# Shaping a Nanobody Against an IS200-like Transposase Domain

Target, a bacterial transposase IS200-like domain-containing protein: MNRMKQAEHLVLRARLPVLRLRKNKALISHLLFQVSEKFQVKIYNNSLNSNHIHLLVKAPTHKQLHDFLRVLTGQIAQKITGAVRGKKNRFSFWLKPVWRRLVHWGRDFLNLHRYIYQNQLETLGLIAYHPRKRQPPPSRLDLVFFCSGLRTENPLKN

Starting binder, a 125-residue nanobody (VHH): QVQLQESGGGLVQAGGSLRLSCAASGGTISRYTMGWFRQAPGKEREFVAASGWSGFLTYYADSVRGRFTISRDNAKNTVYLEMNSLKPEDTAVYYCAAGFVFTYGVGNGEEYDFWGQGTQVTVSS

The two are predicted to dock like this:
């Protein structure tokens, strides 16, 4: 099993703009919490808009992250579409593949936090969409690490 | 269903300090984004501070950054708001709120699902 040494940025894209419907948002929130606990996935930041989810995550191993993604995406799709075991829908709920990249600790990690925070504000209609170069990212996001269990995973350490 | 109860409000002179507490029951705060909001008479409720459910992020309104600190004590199932360098414009009813994973620390709190009853903070000049 390969240990993960860096975080990953994941983007899950749905075919339809249904993710923020009240029942679906609640469902996705519940599943994200439960599945992340099951596979020991740390979620440093996230955003949910109508048709995609941003996740900034790290698991102890690449296998745990893989299993997390498989279970999370499968359960979301099943519960939203009502898919039944042994029957296939004509169209995939998710646009595949999951977009993903490695995130380097330090500046890359902080910039991604600010990008995700701007996405949260835009999704809630609190700011208008702006290209990043015309508007500075929100500089008031504080990164605070709580409890001793998270100390060894300080994302700003090399 | 989580239930929230604030305490620690009161009257304080400008420049003073106050610590608000939000005790949770019927659920564990580790599952929620926990937020503080405030509402002055005749104004819309406004965001003050939030602590993200994963424990890595805090959010502050610009008007309180550097003066207020949100924190959690999971063992006591309680969230705190330490308020320093208080100003008369901080006078308001302060509300504790809880929301699920995609609840963000911004806006007027429409994304938060559970609310306390509020505690009055009055800052005299």
């Amino acid at each position: 099993m390969n240990r993960m040494k860096q975080a990953e940025h994941l983007v899950l894209r749905a075919r339809l703009p249904v993710l923020r419907l009240r029942k679906n948002k609640a469902l996705i929130s519940h599943l994200l919490f439960q599945v992340s606990e099951k596979f020991q996935v740390k979620i440093y930041n996230n955003s949910l808009n109508s048709n995609h989810i941003h996740l900034l995550v790290k698991a102890p191993t690449h296998k745990q992250l893989h299993d997390f993604l498989r279970v999370l995406t499968g359960q979301i799709a099943q519960k939203i579409t009502g898919a039944v075991r042994g029957k296939k829908n004509r169209f995939s709920f998710w646009l595949k593949p999951v977009w993903r990249r490695l995130v380097h600790w330090g500046r890359d990690f902080l910039n991604l936090h600010r990008y995700i925070y701007q996405n949260q504000l835009e999704t809630l209609g609190l700011i208008a969409y702006h290209p990043r170069k015309r508007q500075p990212p929100p500089s008031r996001l504080d990164l605070v690490f709580f409890c001793s269990g998270l100390r060894t995973e300080n994302p700003l350490k090399n | 269903q989580v239930q929230l109860q604030e305490s620690g409000g009161g009257l304080v002179q400008a420049g003073g300090s106050l610590r608000l507490s939000c005790a949770a029951s019927g659920g564990t705060i580790s599952r929620y984004t926990m937020g503080w909001f405030r509402q002055a008479p005749g104004k819309e409720r406004e965001f003050v501070a939030a602590s993200g459910w994963s424990g890595f992020l805090t959010y502050y309104a610009d008007s309180v950054r550097g003066r207020f600190t949100i924190s959690r004590d999971n063992a006591k199932n309680t969230v705190y708001l330490e308020m320093n360098s208080l100003k008369p414009e901080d006078t308001a009813v302060y509300y504790c709120a809880a929301g699920f994973v995609f609840t963000y620390g911004v806006g007027n709190g429409e994304e938060y699902d559970f609310w306390g009853q509020g505690t009055q903070v009055t800052v005299s000049s």

The site combines target strands, including K42 to L48, with helices bearing K25, I28, S29, L32 and F33, and H113, Y117, Q120 and L124. The nanobody meets it mainly through its CDR2 and CDR3 loops. Numbering runs sequentially along each chain, not by an antibody scheme.

All structures and binding outcomes here are computed predictions, not measurements.

## Round 1: S54M

Binder S54, in CDR2, hydrogen-bonds to the backbone of target I43. Judge the S54M variant: does predicted binding drop?

Prediction: Yes, it probably drops. M54 finds no steady partner, the binder shifts, and contacts from binder L57 to target N45 and binder D62 to target R140 disappear. Losing the hydroxyl may cost an anchor in this setting. The starting design remains the current lead.

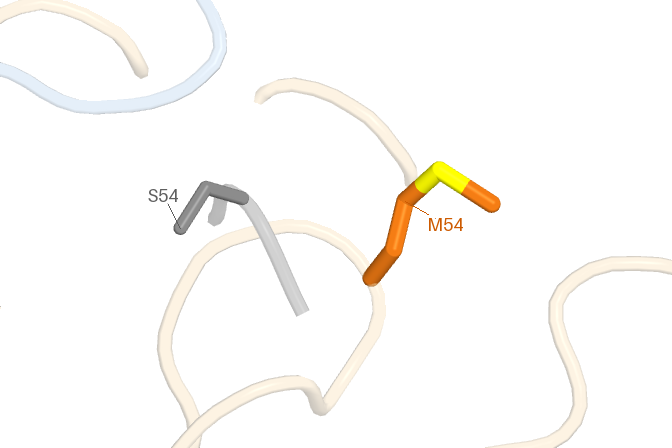
S54M is shown with the old binder laid onto the new pose, old side chain gray and new orange; target residues, blue elsewhere, are too distant to draw. Dashes in these pictures mark polar contacts in a single prediction; the discussion ignores those that don't recur across predictions.

## Round 2: S30V and V101S

Binder S30 (CDR1) grazes target F33, while V101 (CDR3) rests against target S29. In your view, is S30V with V101S a gain or a loss for binding?

Prediction: Seemingly a loss, so neither replacement is kept. The variant cannot be placed reliably on the target. Serine may remove useful nonpolar contact with the helix, but the two effects cannot be separated.

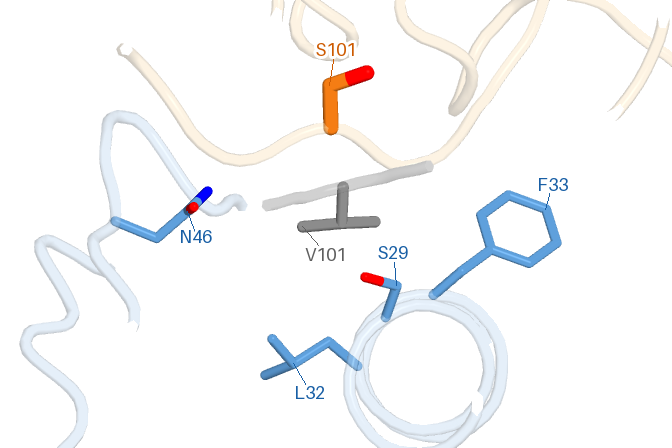
V101S is shown with target S29, L32, F33 and N46.

## Round 3: L57V

Binder L57, in CDR2, lies against target N45. Would the L57V variant be expected to bind less well than the current lead?

Prediction: No, it would bind far better, and it becomes the current lead. V57 still meets N45, while binder D62 loses target R140. These contacts do not explain the gain; perhaps the shorter, beta-branched side chain fits more easily beside the strand.

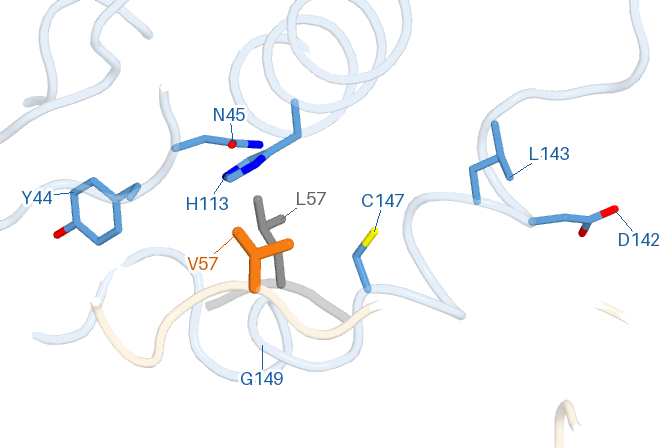
L57V appears among target residues including Y44, N45, H113 and L143.

## Round 4: S54M and V106G

Binder S54 bonds to the target's I43 backbone, and V106 (CDR3) touches target Y117, L121 and L126. Do S54M and V106G make this a weaker binder in the model?

Prediction: No, a stronger one, and both join L57V in the current lead. The pose shifts: M54 lies against target K42 and I43, G106 only brushes L126, and binder F102 gains target K25.

Glycine may let CDR3 resettle while methionine covers the strand. S54M alone was probably harmful in the starting design, so its value may depend on V57 or G106, and neither new replacement earns sole credit.

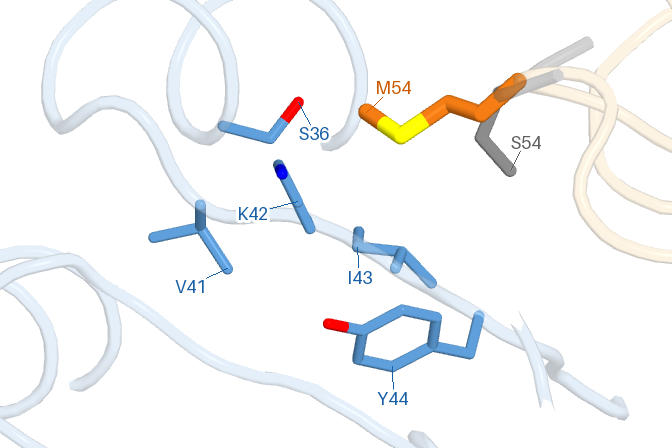
S54M is shown beside target S36, V41, K42, I43 and Y44.

## Round 5: W53V and Y104M

Binder W53 (CDR2) contacts target L32, F33 and I43. Binder Y104 (CDR3) touches target Q120 and hydrogen-bonds to N46 and the L48 backbone. Is predicted binding preserved, improved, or reduced following W53V and Y104M?

Prediction: Greatly reduced, so the current lead stands. The binder moves, with V53 meeting target Y44 and M104 meeting Q120 and L121. Valine lacks tryptophan's broad surface and methionine lacks tyrosine's hydroxyl; either loss could matter. A new salt bridge from binder R31 to target E37 evidently cannot compensate.

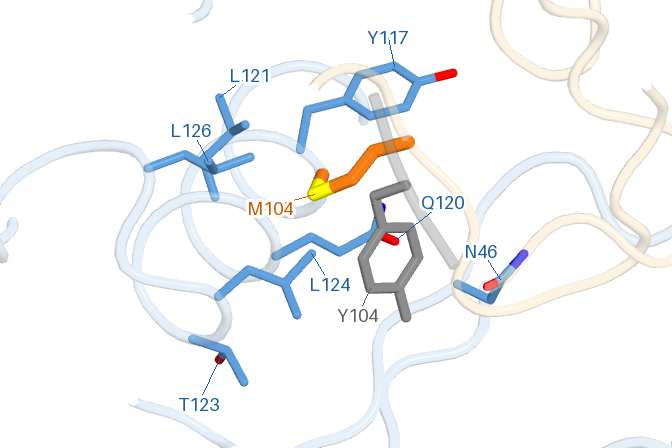
Y104M appears with target residues including N46, Y117, Q120 and L121.

## Round 6: G105I

Binder G105, in CDR3, only skims target L124. Judge the G105I variant: does modelled binding drop?

Prediction: Yes, it drops sharply, and glycine stays. I105 reaches target Y117, but the pose changes, separating binder M54 and F56 from target I43 and binder V57 from target N45. Added bulk or reduced backbone freedom in CDR3 may lever CDR2 out of place.

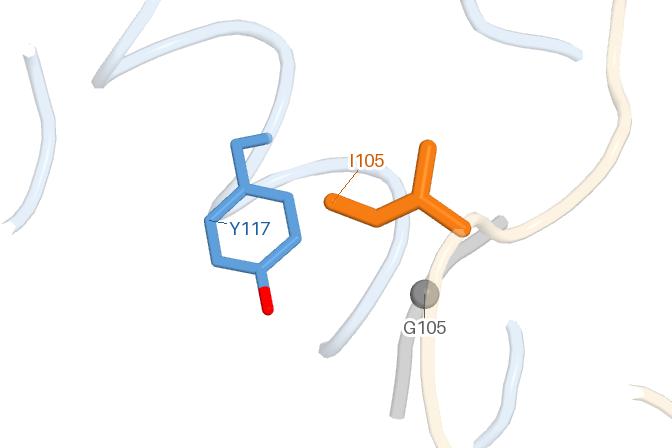
G105I is shown next to target Y117.

## Round 7: W53E and T58V

Binder W53 covers target L32, F33 and I43, while T58 (CDR2) grazes target V144. Would you call W53E with T58V a gain or a loss for binding?

Prediction: Seemingly a large loss, and the pair is dropped. E53 holds no steady contact, V58 merely brushes target V144 and G149, and binder M54 loses target K42. A charged side chain at a hydrophobic patch is the likelier cause, though T58V may contribute.

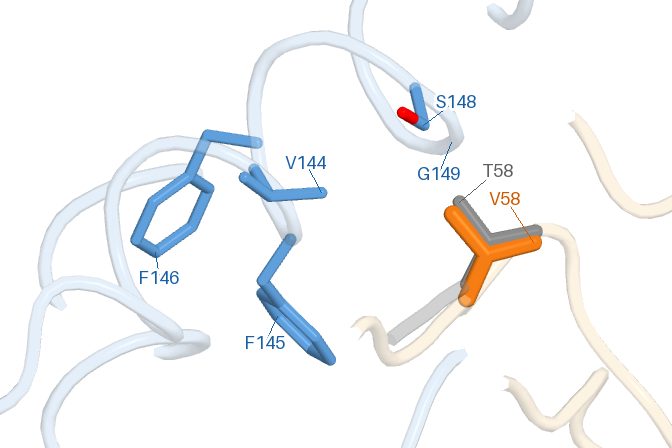
T58V appears with target V144, F145, F146, S148 and G149.

## Round 8: M54S and F102I

Binder M54 touches target K42 and I43. Binder F102 (CDR3) sits between the target's helical K25, I28, S29 and L32 and strand residues N46 and L48. Would the M54S and F102I variant be expected to bind less well than the current lead?

Prediction: Yes, far less well, and it is set aside. No dependable pose emerges. Earlier designs dock with S54, so suspicion falls on losing the aromatic ring, although this pair cannot establish that.

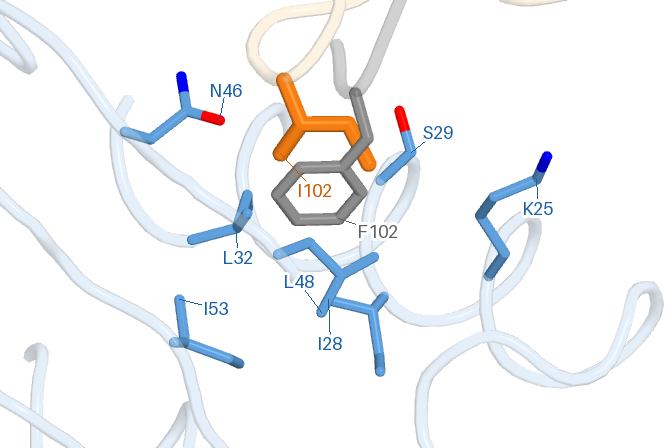
F102I is shown among target K25, I28, S29, L32, N46, L48 and I53.

## Round 9: F102V

Binder F102 bridges the target helix around S29 and the strand around L48. Does F102V alone make the nanobody a weaker binder in the model?

Prediction: Yes, much weaker, so F102 stays. The variant has no trustworthy placement, and this time position 102 alone is responsible. Valine is hydrophobic but probably too small to fill the space the ring occupies.

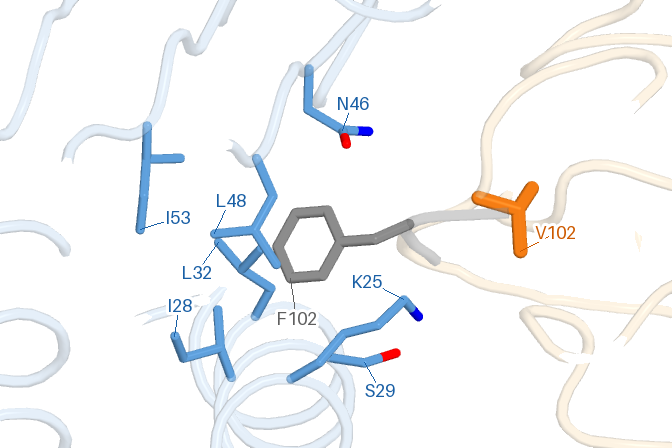
F102V appears with target residues including I28, S29, L32 and L48.

## Round 10: V57F

Binder V57 rests on target N45. Is predicted binding preserved, improved, or reduced following V57F?

Prediction: Greatly reduced, and valine stays. F57 meets target H113 and F145 in a shifted pose, while binder W53 loses target L32 and F33 and binder M54 loses target I43. The ring seems too large for valine's place, finding new partners at its neighbours' expense.

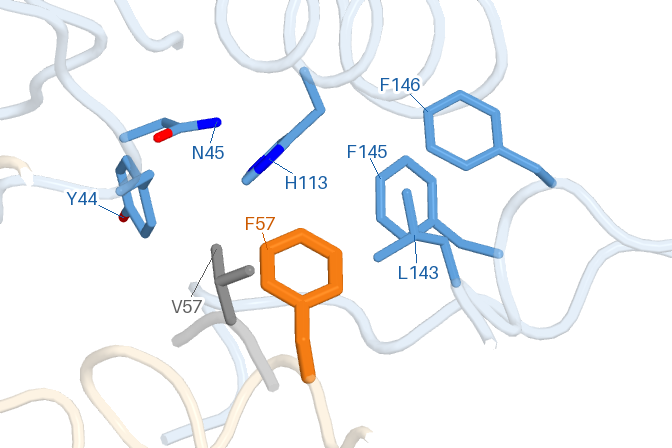
V57F is shown with target residues including N45, H113 and F145.

## Round 11: F56Y and V57I

Binder F56 (CDR2) lies along target K42, I43 and Y44, with V57 against target N45. Judge the variant carrying F56Y and V57I: does computed binding drop?

Prediction: Yes, it drops steeply, and neither is kept. The binder repositions, with Y56 on target L156 and I57 just grazing H113. An extra hydroxyl and an extra carbon are small additions, suggesting a tight fit along this strand, but their separate effects are unknown.

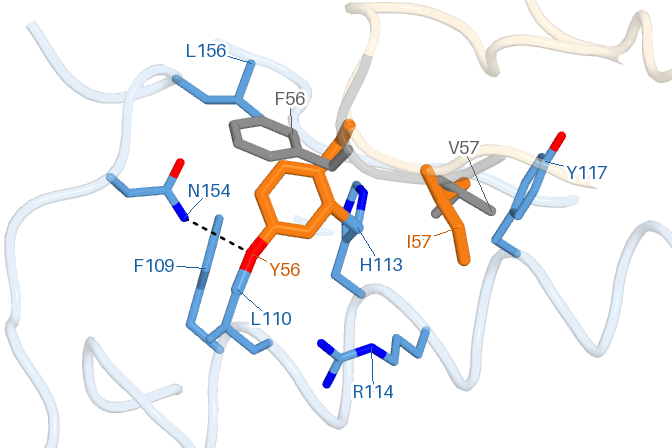
F56Y and V57I appear near target H113, Y117 and L156, with the old binder laid onto the new pose.

## Round 12: S30A and F102Y

Binder S30 has no steady partner in the current lead, whereas F102 nestles among target K25, I28, S29, L32, N46 and L48. In your view, is S30A with F102Y a gain or a loss for binding?

Prediction: Seemingly a heavy loss, leaving the current lead unchanged. A30 also lacks a partner, and Y102 retains only S29. As the pose shifts, binder W53 loses target L32 and F33. Tyrosine's hydroxyl may be hard to bury in this largely nonpolar pocket, though S30A is not ruled out.

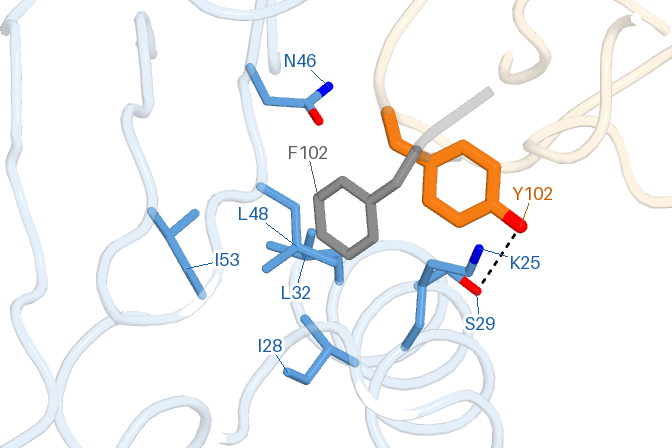
F102Y is shown with target residues including K25, S29, L32 and L48.

## Round 13: F100W and F102H

Binder F100 (CDR3) lightly brushes target S29, and F102 fills the pocket by target L32 and L48. Would the F100W and F102H variant be expected to bind less well than the current lead?

Prediction: Yes, far less well, so both are discarded. There is no reliable pose to inspect. Histidine may be too polar for the pocket, tryptophan may crowd the helix, or both.

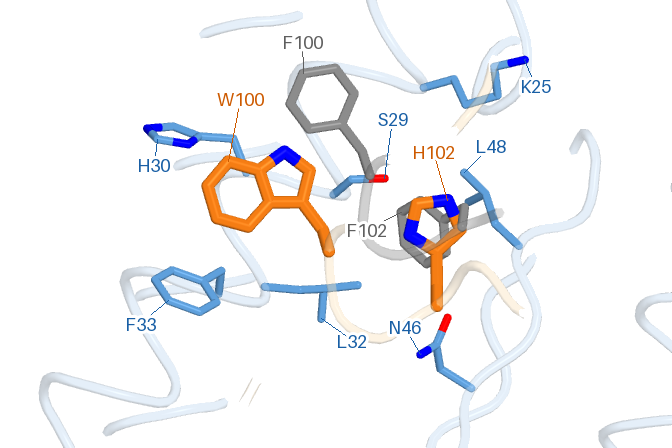
F102H and F100W appear with target residues including S29, H30, L32 and F33.

## Round 14: V57W and E111N

Binder V57 touches target N45. Binder E111 (CDR3) forms salt bridges with target R20 and K25 and contacts L124. Do V57W and E111N make this a weaker binder in the model?

Prediction: Yes, much weaker, and neither carries forward. The complex cannot be modelled with confidence. Tryptophan plausibly repeats the crowding suspected for V57F, while neutral asparagine cannot form salt bridges; either might suffice.

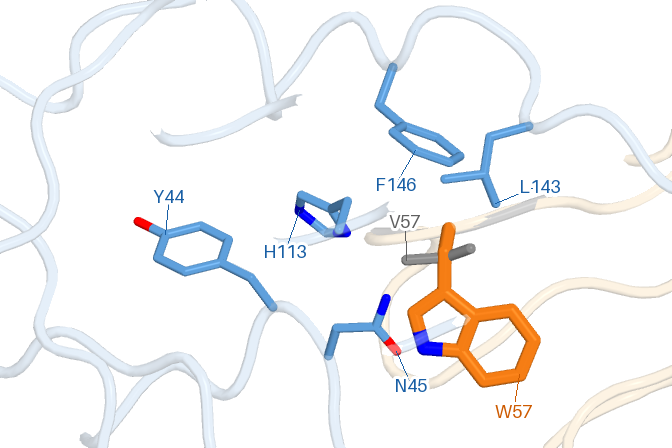
V57W is shown near target Y44, N45 and H113, with the variant laid onto the earlier design's pose.

## Round 15: V57L

Binder V57 contacts target N45, and V57L restores the starting residue, now alongside M54 and G106. Is predicted binding preserved, improved, or reduced?

Prediction: Greatly reduced, so V57 stays. L57 meets target H113 as the binder shifts. Binder M54 leaves target K42 and I43, and W53 leaves target L32. Valine thus beats leucine in both backgrounds, probably because a compact side chain lets CDR2 sit closely on the strand.

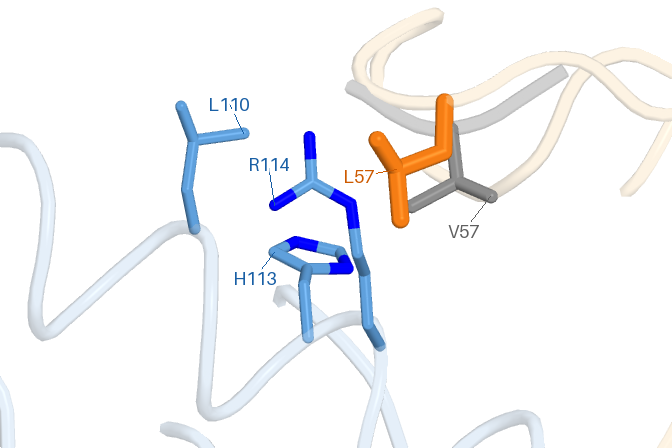
V57L appears with target L110, H113 and R114, the old binder laid onto the new pose.

## Round 16: R31L and G107L

Binder R31 (CDR1) leans on target F33, and G107 (CDR3) skims target L126. Judge the variant carrying R31L and G107L: does predicted binding drop?

Prediction: Yes, it drops markedly, and the current lead stands. With no credible pose, contacts cannot explain why. Leucine might stiffen or crowd CDR3 at 107, or suit F33 less well than arginine's long, flat-tipped side chain at 31.

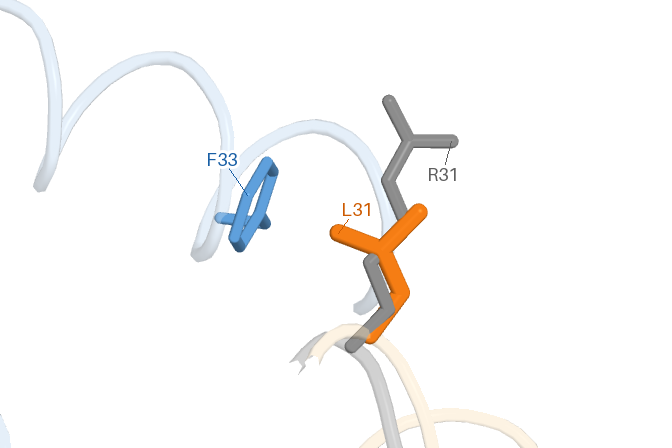
R31L is shown beside target F33.

## Round 17: W53D

Binder W53 spans target L32, F33 and I43. Would you call W53D a gain or a loss for binding?

Prediction: Seemingly a large loss, so tryptophan stays. D53 meets target N45 in an altered pose, and binder M54 and F56 both lose target I43. This single replacement shows that position 53 matters in the model, presumably because a small, charged side chain cannot cover the hydrophobic patch.

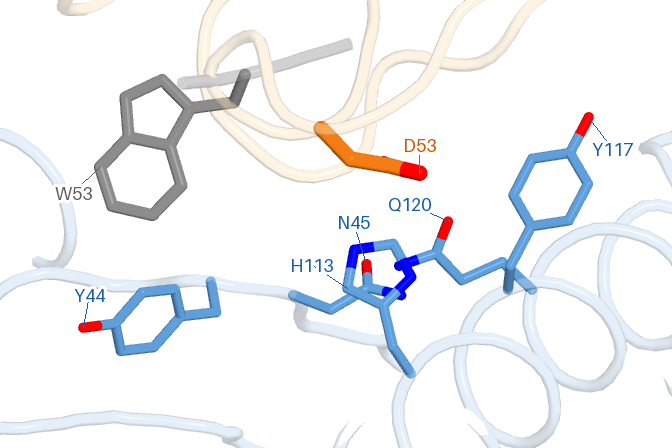
W53D appears near target Y44, N45 and H113, with the old binder laid onto the new pose.

## The final design

The best design carries S54M, L57V and V106G. It is predicted to bind far better than the start, with a confidently modelled interface.

Final sequence: QVQLQESGGGLVQAGGSLRLSCAASGGTISRYTMGWFRQAPGKEREFVAASGWMGFVTYYADSVRGRFTISRDNAKNTVYLEMNSLKPEDTAVYYCAAGFVFTYGGGNGEEYDFWGQGTQVTVSS

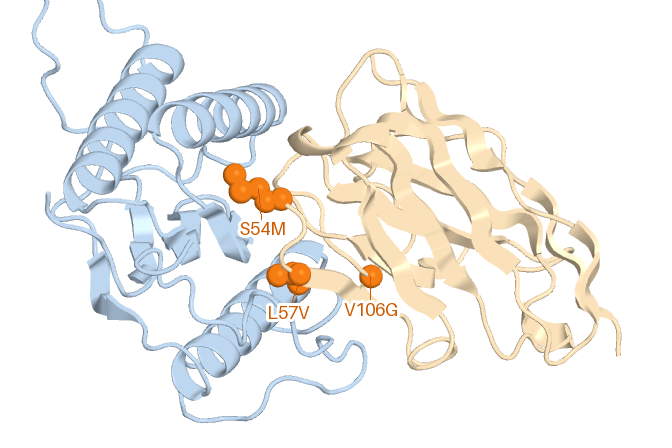
The whole final complex shows the target in pale blue, the binder in pale orange and the side chains that differ from the start as orange spheres.

## What this target wants

The predictions favor aromatic anchors between the target's helix and strands: binder F102 in the pocket by I28, L32 and L48, and binder W53 over L32, F33 and I43. They also favor compact V57 against target N45. Single replacements support all three, as well as glycine at binder position 105.

Other preferences rest on paired replacements and are less certain. Binder M54, in the company of V57 and G106, joins F56 in laying nonpolar surface along target K42 and I43. Binder Y104 supplies hydrogen bonds to target N46 and the L48 backbone, and acidic E111 pairs with target R20 and K25.

The predictions argue against smaller or more polar side chains at binder positions 53 and 102, anything larger than valine at 57, and bulk at 105. New contacts alone are a poor guide: variants that gain them while pulling CDR2 from its place on the strand are predicted to bind much worse.